A binder to this site on a bacterial virulence factor domain-containing protein faces a mixed chemical problem. A helix presents acidic and basic side chains beside a methionine, while the neighbouring surface offers aromatic rings, aliphatic groups and strands capable of hydrogen bonding. The binder here is a nanobody (VHH), which meets them mainly through its three CDR loops.

Target sequence: MAQRILVFWRDIPAQVIVRAGRRTARRTLSARFQEAIDRAAMRAGLTGTDAYLAAWRRSDPEPCGEDPEAEADRLAAEIEAAYPPERLRRLVVAGGHEPMDEPPSNRETSRR

Starting nanobody: QVQLVETGGGLVQPGGSLRLSCTASGFTSGYHSMYWVRQAPGKGLEWLSGITIRSGDKSYARSVKGRFTISRDNAKNTLYLQMNSLQPDDTAVYFCVKMVFDPEIGSPVLYWGQGTQVTVSS

Here is the predicted structure of the unmutated complex.
Amino acid sequence: MAQRILVFWRDIPAQVIVRAGRRTARRTLSARFQEAIDRAAMRAGLTGTDAYLAAWRRSDPEPCGEDPEAEADRLAAEIEAAYPPERLRRLVVAGGHEPMDEPPSNRETSRR
Amino acid sequence: QVQLVETGGGLVQPGGSLRLSCTASGFTSGYHSMYWVRQAPGKGLEWLSGITIRSGDKSYARSVKGRFTISRDNAKNTLYLQMNSLQPDDTAVYFCVKMVFDPEIGSPVLYWGQGTQVTVSS
């Protein structure tokens, strides 16, 4: 049974992992995601390593397609599309956090 | 294989200035985030300043804001720390640190230079 895991810093994704038995496929998201993480950490004042490192997390495993390489590619592309530049900018300004009270659509506001 | 080398430390009088340099080698692509960290005698690590890879966003600890300036020269793979208005409590070993996300581990890994001594005394 294949499972997918997402690696995040706070709410900003960094990597997709797909496991099928002993096979594992990993896809690090494009550089703009790591750049967003770095910028969010800088804006949040996380100059101490412990606070920054403690914010890295993994999602719970979820079932996914059985071909690890194809599934990792598909999921990475899905995440790339789900995080347009405006969504990442909002995450950066908010220190890496998604807004709790806001609907996920139409949060592309005047801030960028 | 990867290496960070600090230079520019030394002895300086109170009110003086120094510029630290850190040359990075062996890293595969551009810089993610780089930092300056110091350790004063008998004290823990203090994270002073950082800079982001593409956007050039900077951060400073309150203890050095306004006196220290971080910068980089990407063509030379070099990080700088300009330190002005130095005081005796700035005496420490100063380290260059690079943070790189390791895709095989799925987490960040820190690379440290050897450190360079800065001593501020009259």
């Amino acid at each position: 049974m294949a499972q997918r895991i997402l690696v995040f810093w706070r709410d900003i994704p960094a990597q997709v992992i797909v496991r099928a038995g002993r096979r594992t496929a990993r896809r690090t998201l494009s550089a703009r995601f790591q750049e967003a993480i770095d910028r969010a950490a800088m804006r949040a004042g996380l100059t101490g390593t412990d606070a920054y490192l403690a914010a890295w997390r993994r999602s719970d495993p979820e079932p996914c397609g059985e071909d690890p390489e194809a599934e990792a590619d598909r999921l990475a592309a899905e995440i790339e599309a789900a995080y347009p530049p405006e969504r990442l900018r909002r995450l950066v300004v908010a220190g890496g956090h998604e807004p709790m009270d806001e609907p996920p659509s139409n949060r592309e506001t005047s801030r960028r | 294989q990867v290496q960070l080398v600090e230079t520019g430390g030394g002895l300086v009088q109170p009110g003086g200035s120094l510029r630290l340099s850190c040359t990075a080698s062996g890293f595969t692509s551009g810089y993610h985030s780089m930092y300056w960290v110091r350790q004063a005698p008998g004290k823990g690590l203090e994270w002073l300043s950082g800079i982001t890879i593409r956007s050039g966003d900077k951060s400073y600890a309150r203890s050095v804001k306004g006196r220290f300036t971080i910068s980089r020269d990407n063509a030379k793979n070099t990080l700088y720390l300009q330190m002005n208005s130095l005081q005796p409590d700035d005496t420490a070993v100063y380290f260059c640190v690079k943070m790189v996300f390791d895709p095989e581990i799925g987490s960040p890994v820190l690379y440290w230079g050897q450190g360079t001594q800065v001593t501020v005394s009259s």

All structures and binding outcomes described here are computed, not measured. Numbering is sequential along each chain rather than by an antibody scheme, and residues belong to the nanobody unless marked as the target's. Each variant is compared with the parent, the best design up to that point.

## Variant 1: E104S

E104S, in CDR3, scores above the starting design and becomes the parent. Glutamate and serine both only graze target R26, so the contacts do not explain the gain.

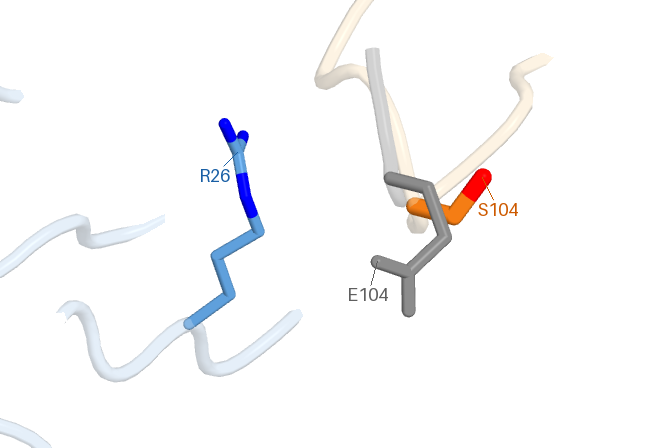
E104S near target R26, with the old side chain gray, the new one orange and target residues blue. In every panel, a dashed line is a polar contact in that particular model; only those that persist from model to model count as bonds in the text.

## Variant 2: F101M and P103S

The CDR3 swaps F101M and P103S are together predicted to be severely damaging. In the parent, F101 lies against target A14, Q15, T28 and W56, and P103 makes a backbone hydrogen bond to target Q15. The variant cannot be placed reliably. Losing the flat aromatic ring or proline's rigidity could be responsible.

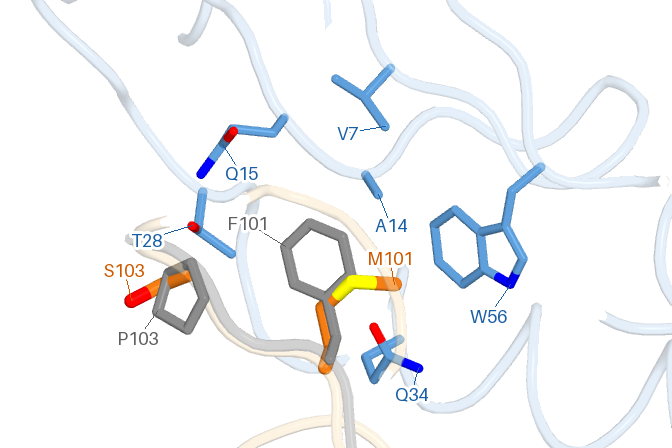
F101M and P103S overlaid on the parent's pose, near target A14, Q15, T28 and W56.

## Variant 3: S55L

In CDR2, S55L is far inferior by the score. Both side chains touch target R39, so leucine finds no new partner. Its nonpolar bulk may sit poorly beside a charged group.

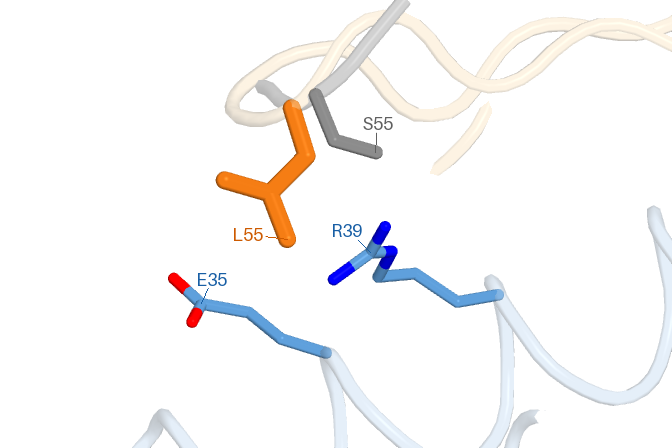
S55L beside target E35 and R39.

## Variant 4: G106L

G106L, in CDR3, is expected to reduce affinity sharply. Glycine skims target V7, Q15, R26 and R58, whereas leucine yields no credible complex. The loop may lack room for a side chain or need glycine's backbone freedom.

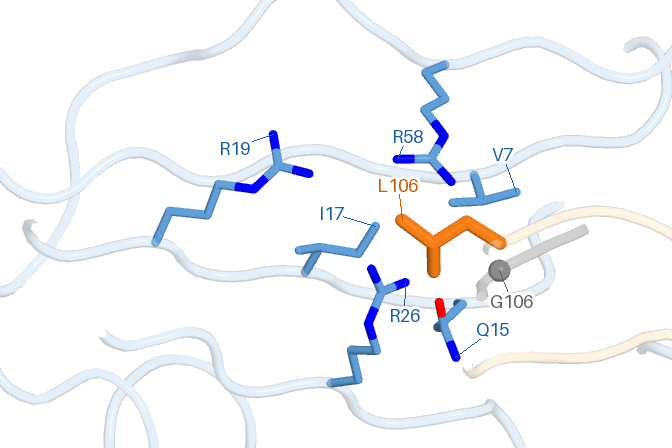
G106L overlaid on the parent's pose, near target V7, Q15, R26 and R58.

## Variant 5: D57E and I105G

Combining D57E in CDR2 with I105G in CDR3 scores far below the parent. D57 forms a salt bridge with target R39 and touches target M42, while I105 makes a backbone hydrogen bond to target R58. The variant's placement is uncertain. A longer acid could misalign the bridge, or glycine could slacken the loop.

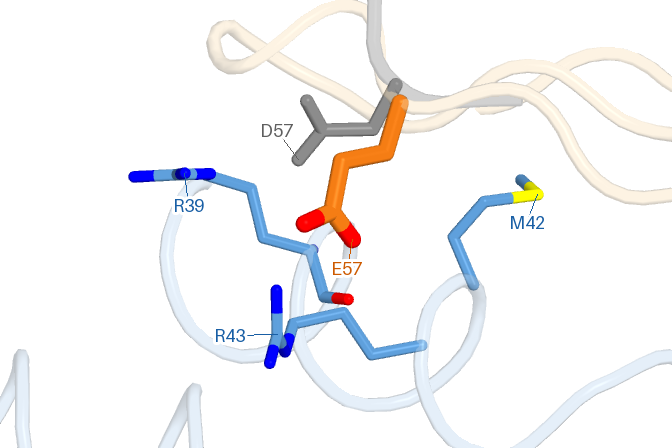
D57E overlaid on the parent's pose, near target R39, M42 and R43.

## Variant 6: T52I and R54Y

T52I with R54Y, both in CDR2, is predicted to be highly damaging. The parent sets T52 against target D38, R39 and M42, and R54 against target E35; the variant has no dependable bound structure. Removing a small polar group and a positive charge plausibly spoils the match to this charged helix.

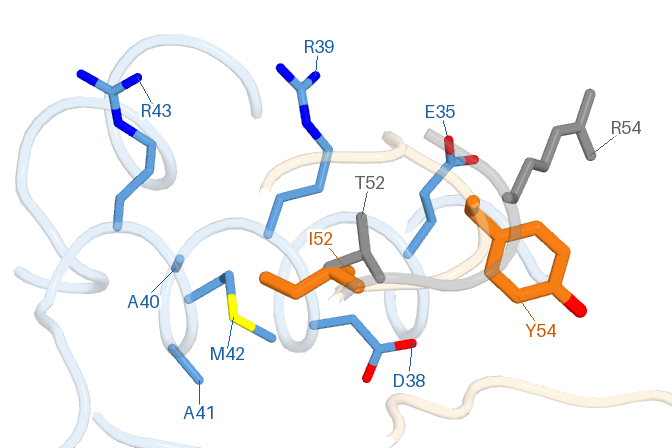
T52I and R54Y overlaid on the parent's pose, near target E35, D38, R39 and M42.

## Variant 7: S33I and M99A

Pairing S33I in CDR1 with M99A in CDR3 is superior by the score, and both swaps are carried forward. Where serine only brushes target D38 and M42, isoleucine packs against both and reaches target Y52. A99 keeps methionine's contact with that tyrosine. Elsewhere, L110 gains target L53 and Y35 loses target M42. The larger and smaller side chains may fit together better around the target's ring, though neither swap can be credited alone.

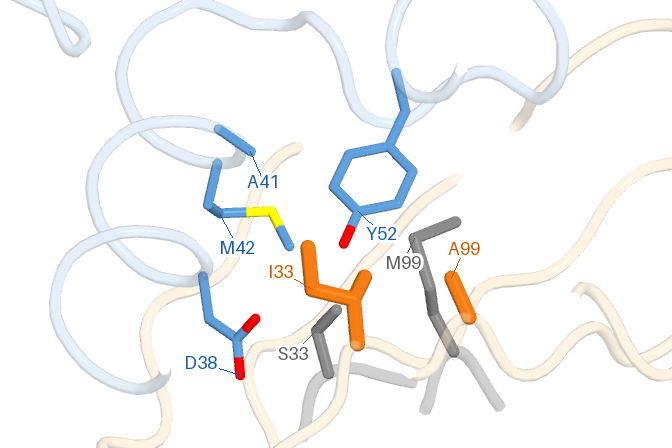
S33I and M99A beside target D38, A41, M42 and Y52.

## Variant 8: S104D

The CDR3 swap S104D scores below the parent. Contact with target R26 stays marginal. Since serine outranks both acids, negative charge may be unwelcome at this position.

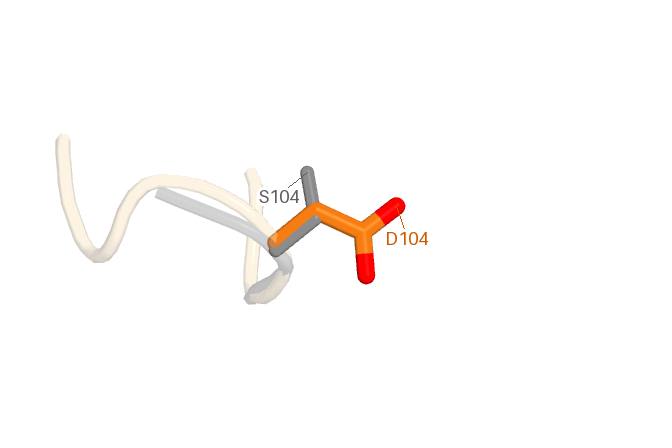
S104D, with no target residue close enough to be drawn.

## Variant 9: G50L and T52Y

Together, G50L and T52Y in CDR2 are expected to reduce affinity greatly. G50 lies just within reach of target M42, and T52 rests on target D38 and M42. With both enlarged, no convincing complex emerges, which suggests crowding against the helix.

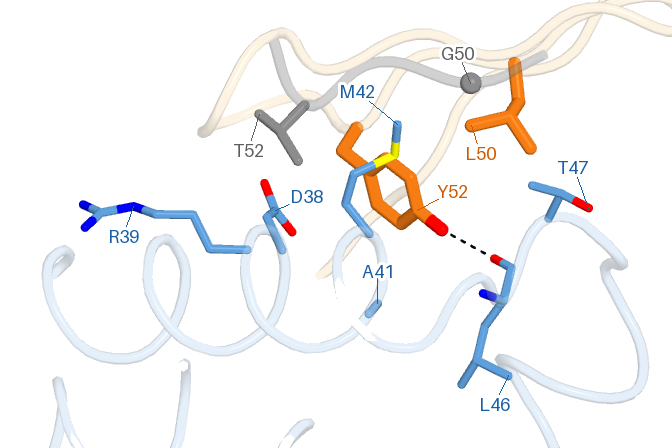
G50L and T52Y near target D38, R39, M42 and T47.

## Variant 10: Y31L

Y31L, in CDR1, is predicted to be advantageous and enters the parent. Leucine retains tyrosine's contacts with target A31, Q34 and E35. In addition, H32 now meets target Q34, and R54 gains packing and a salt bridge with target E35. A more compact hydrophobic group may let these neighbours settle onto the helix.

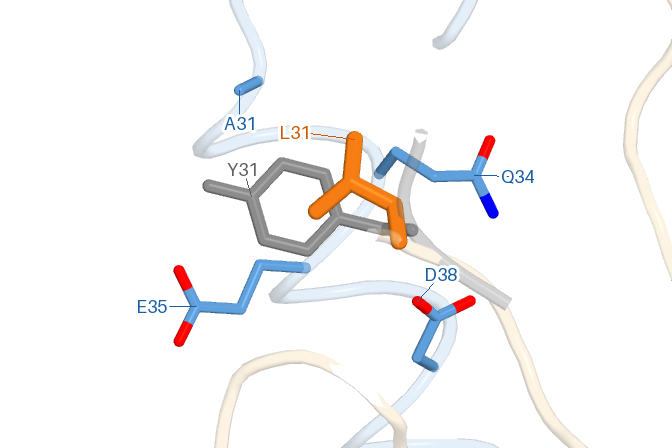
Y31L beside target A31, Q34, E35 and D38.

## Variant 11: Y35L and P108V

With Y35L in CDR1 and P108V in CDR3, the design is far inferior by the score. Y35 rests on target G48, whereas leucine merely grazes target T49. Valine keeps proline's contacts with target L53 and W56 and adds target Y52. I33 gains target M42 and framework W47 gains target L46, but H32 and R54 lose their packing on target Q34 and E35. The added hydrophobic contacts apparently fail to offset the losses.

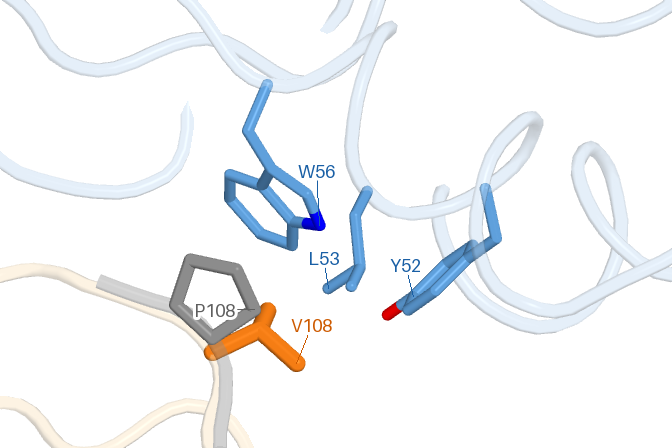
P108V beside target Y52, L53 and W56.

## Variant 12: L31T

L31T, in CDR1, scores far below the parent. Leucine's packing on target A31, Q34 and E35 gives way to glancing contact with target Q34 and D38. Threonine is probably too short to cover this patch.

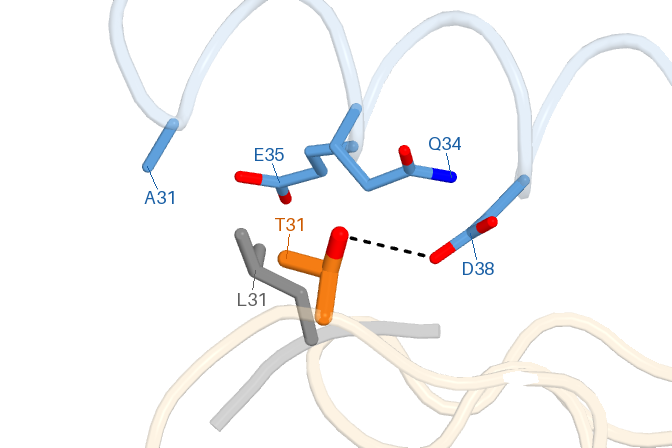
L31T beside target A31, Q34, E35 and D38.

## Variant 13: S107T

In CDR3, S107T is predicted to be strongly damaging. Serine lightly touches target R58, while threonine has no consistent partner. G106 loses its backbone hydrogen bond to target R58, and H32 and A99 part from target Q34 and Y52, respectively. Branching close to the backbone may distort the loop.

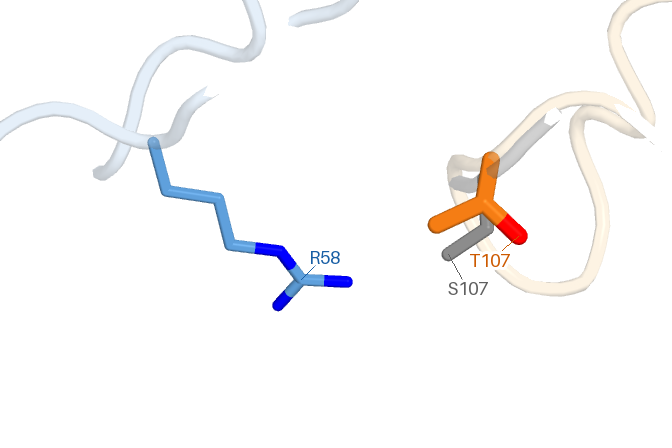
S107T near target R58.

## Variant 14: P103L

For P103L in CDR3, a large reduction in affinity is expected. The backbone hydrogen bond to target Q15 survives and leucine adds contact with target T28, so the contacts offer no explanation. Proline's ring may be needed to hold the loop's shape.

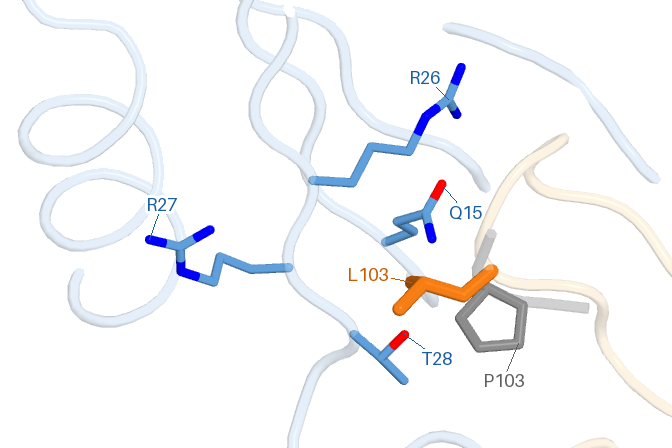
P103L beside target Q15, R26, R27 and T28.

## Variant 15: G50S

The CDR2 swap G50S is much inferior by the score. Serine, like glycine, hardly reaches target M42. Yet L31 loses target A31, F101 loses target A14, and H32 loses its backbone hydrogen bond to target D38. Even a small side chain here may shift how the nanobody sits.

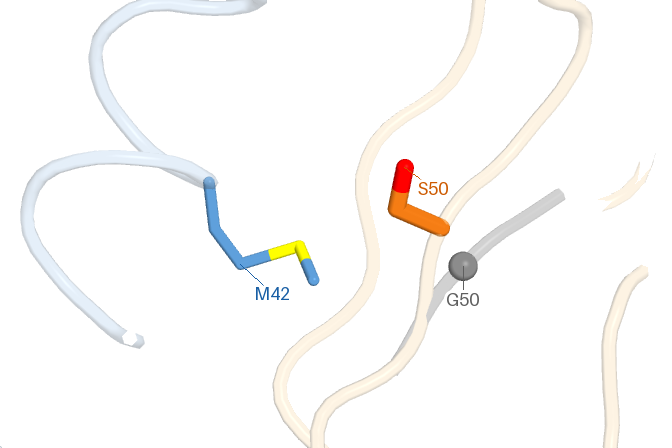
G50S near target M42.

## Variant 16: L31K

Placing L31K in CDR1 scores far below the parent. Lysine keeps target A31 and Q34 but loses target E35 despite their opposite charges, and H32 loses target Q34. The position seems to call for nonpolar packing rather than charge pairing.

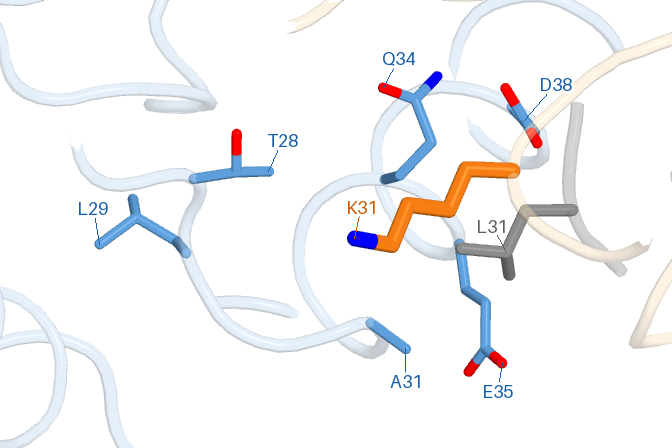
L31K beside target A31, Q34, E35 and D38.

## Variant 17: I105Q

I105Q, in CDR3, is expected to reduce affinity. The backbone hydrogen bond to target R58 persists, leaving the decline unexplained by contacts. Isoleucine may help support the loop.

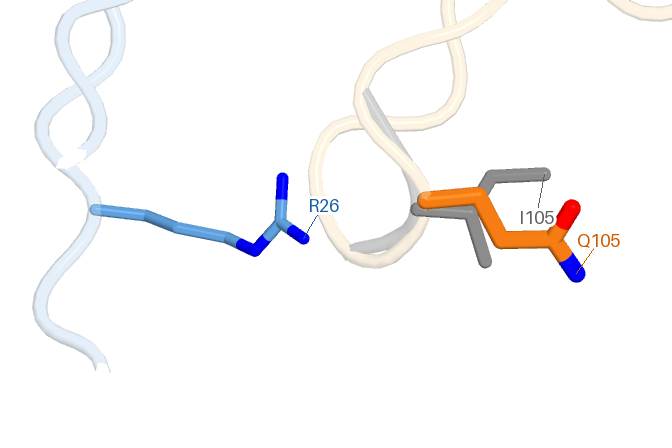
I105Q near target R26.

## Variant 18: L110S

Near the end of CDR3, L110S is predicted to be very damaging. Leucine lies against target L53, which serine scarcely reaches. The likely cost is the burial of nonpolar surface between the two leucines.

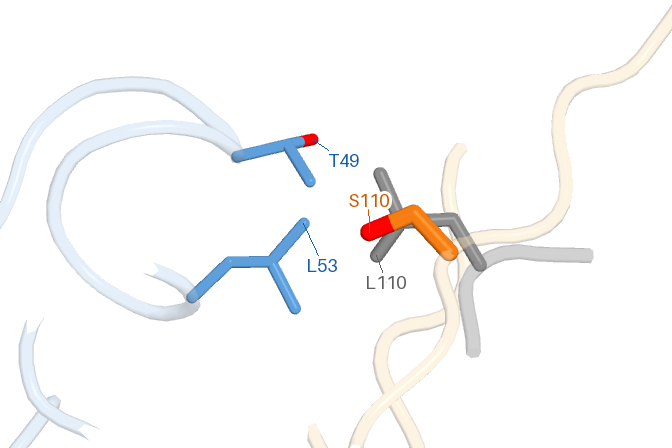
L110S beside target T49 and L53.

## Variant 19: F101T

By the score, F101T in CDR3 is far inferior. Phenylalanine spans target V7, A14, Q15 and W56, and with threonine the nanobody has no reliable placement. A small polar group presumably cannot replace a broad ring across these strands.

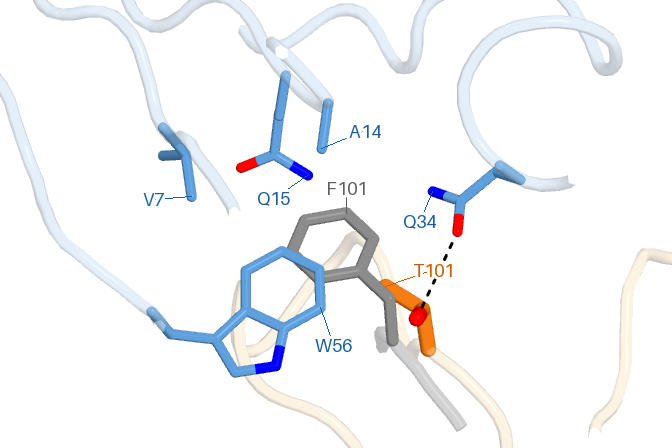
F101T near target V7, A14, Q15, Q34 and W56.

## The best design and the site's preferences

The best design carries Y31L, S33I, M99A and E104S. It scores far above the start, and its interface is predicted with confidence.

Final sequence: QVQLVETGGGLVQPGGSLRLSCTASGFTSGLHIMYWVRQAPGKGLEWLSGITIRSGDKSYARSVKGRFTISRDNAKNTLYLQMNSLQPDDTAVYFCVKAVFDPSIGSPVLYWGQGTQVTVSS

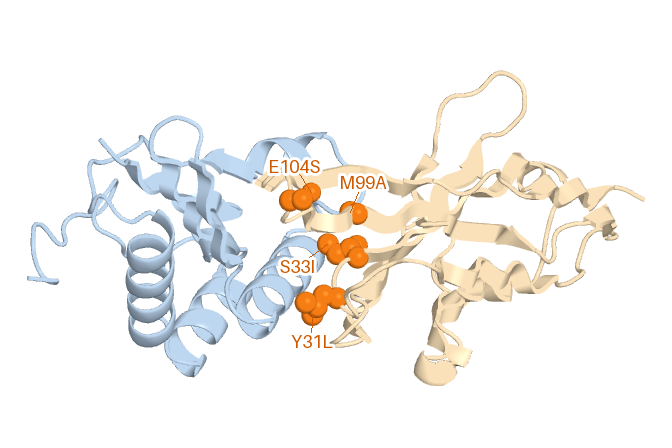
The final complex, with the target pale blue, the nanobody pale orange and side chains that differ from the start as orange spheres.

Along the target's charged helix, the predictions favor aliphatic packing flanked by complementary charges. L31 covers target A31, Q34 and E35, while I33, introduced with the small A99, reaches target D38, T47 and Y52. R54 and D57 pair with target E35 and R39, respectively, and compact T52 and S59 meet target M42.

On the neighbouring surface, they favor an aromatic ring at 101 and nonpolar P108 and L110 against target L53. CDR3 also supplies backbone hydrogen bonds, from P103 to target Q15 and from I105 and G106 to target R58. That loop fares best with proline at 103, isoleucine at 105, glycine at 106 and serine at 107.

The predictions disfavor added bulk at 50, 55 and 106, acids at 104, and short polar or charged replacements for the hydrophobic residues at the interface, as seen at 31, 101 and 110.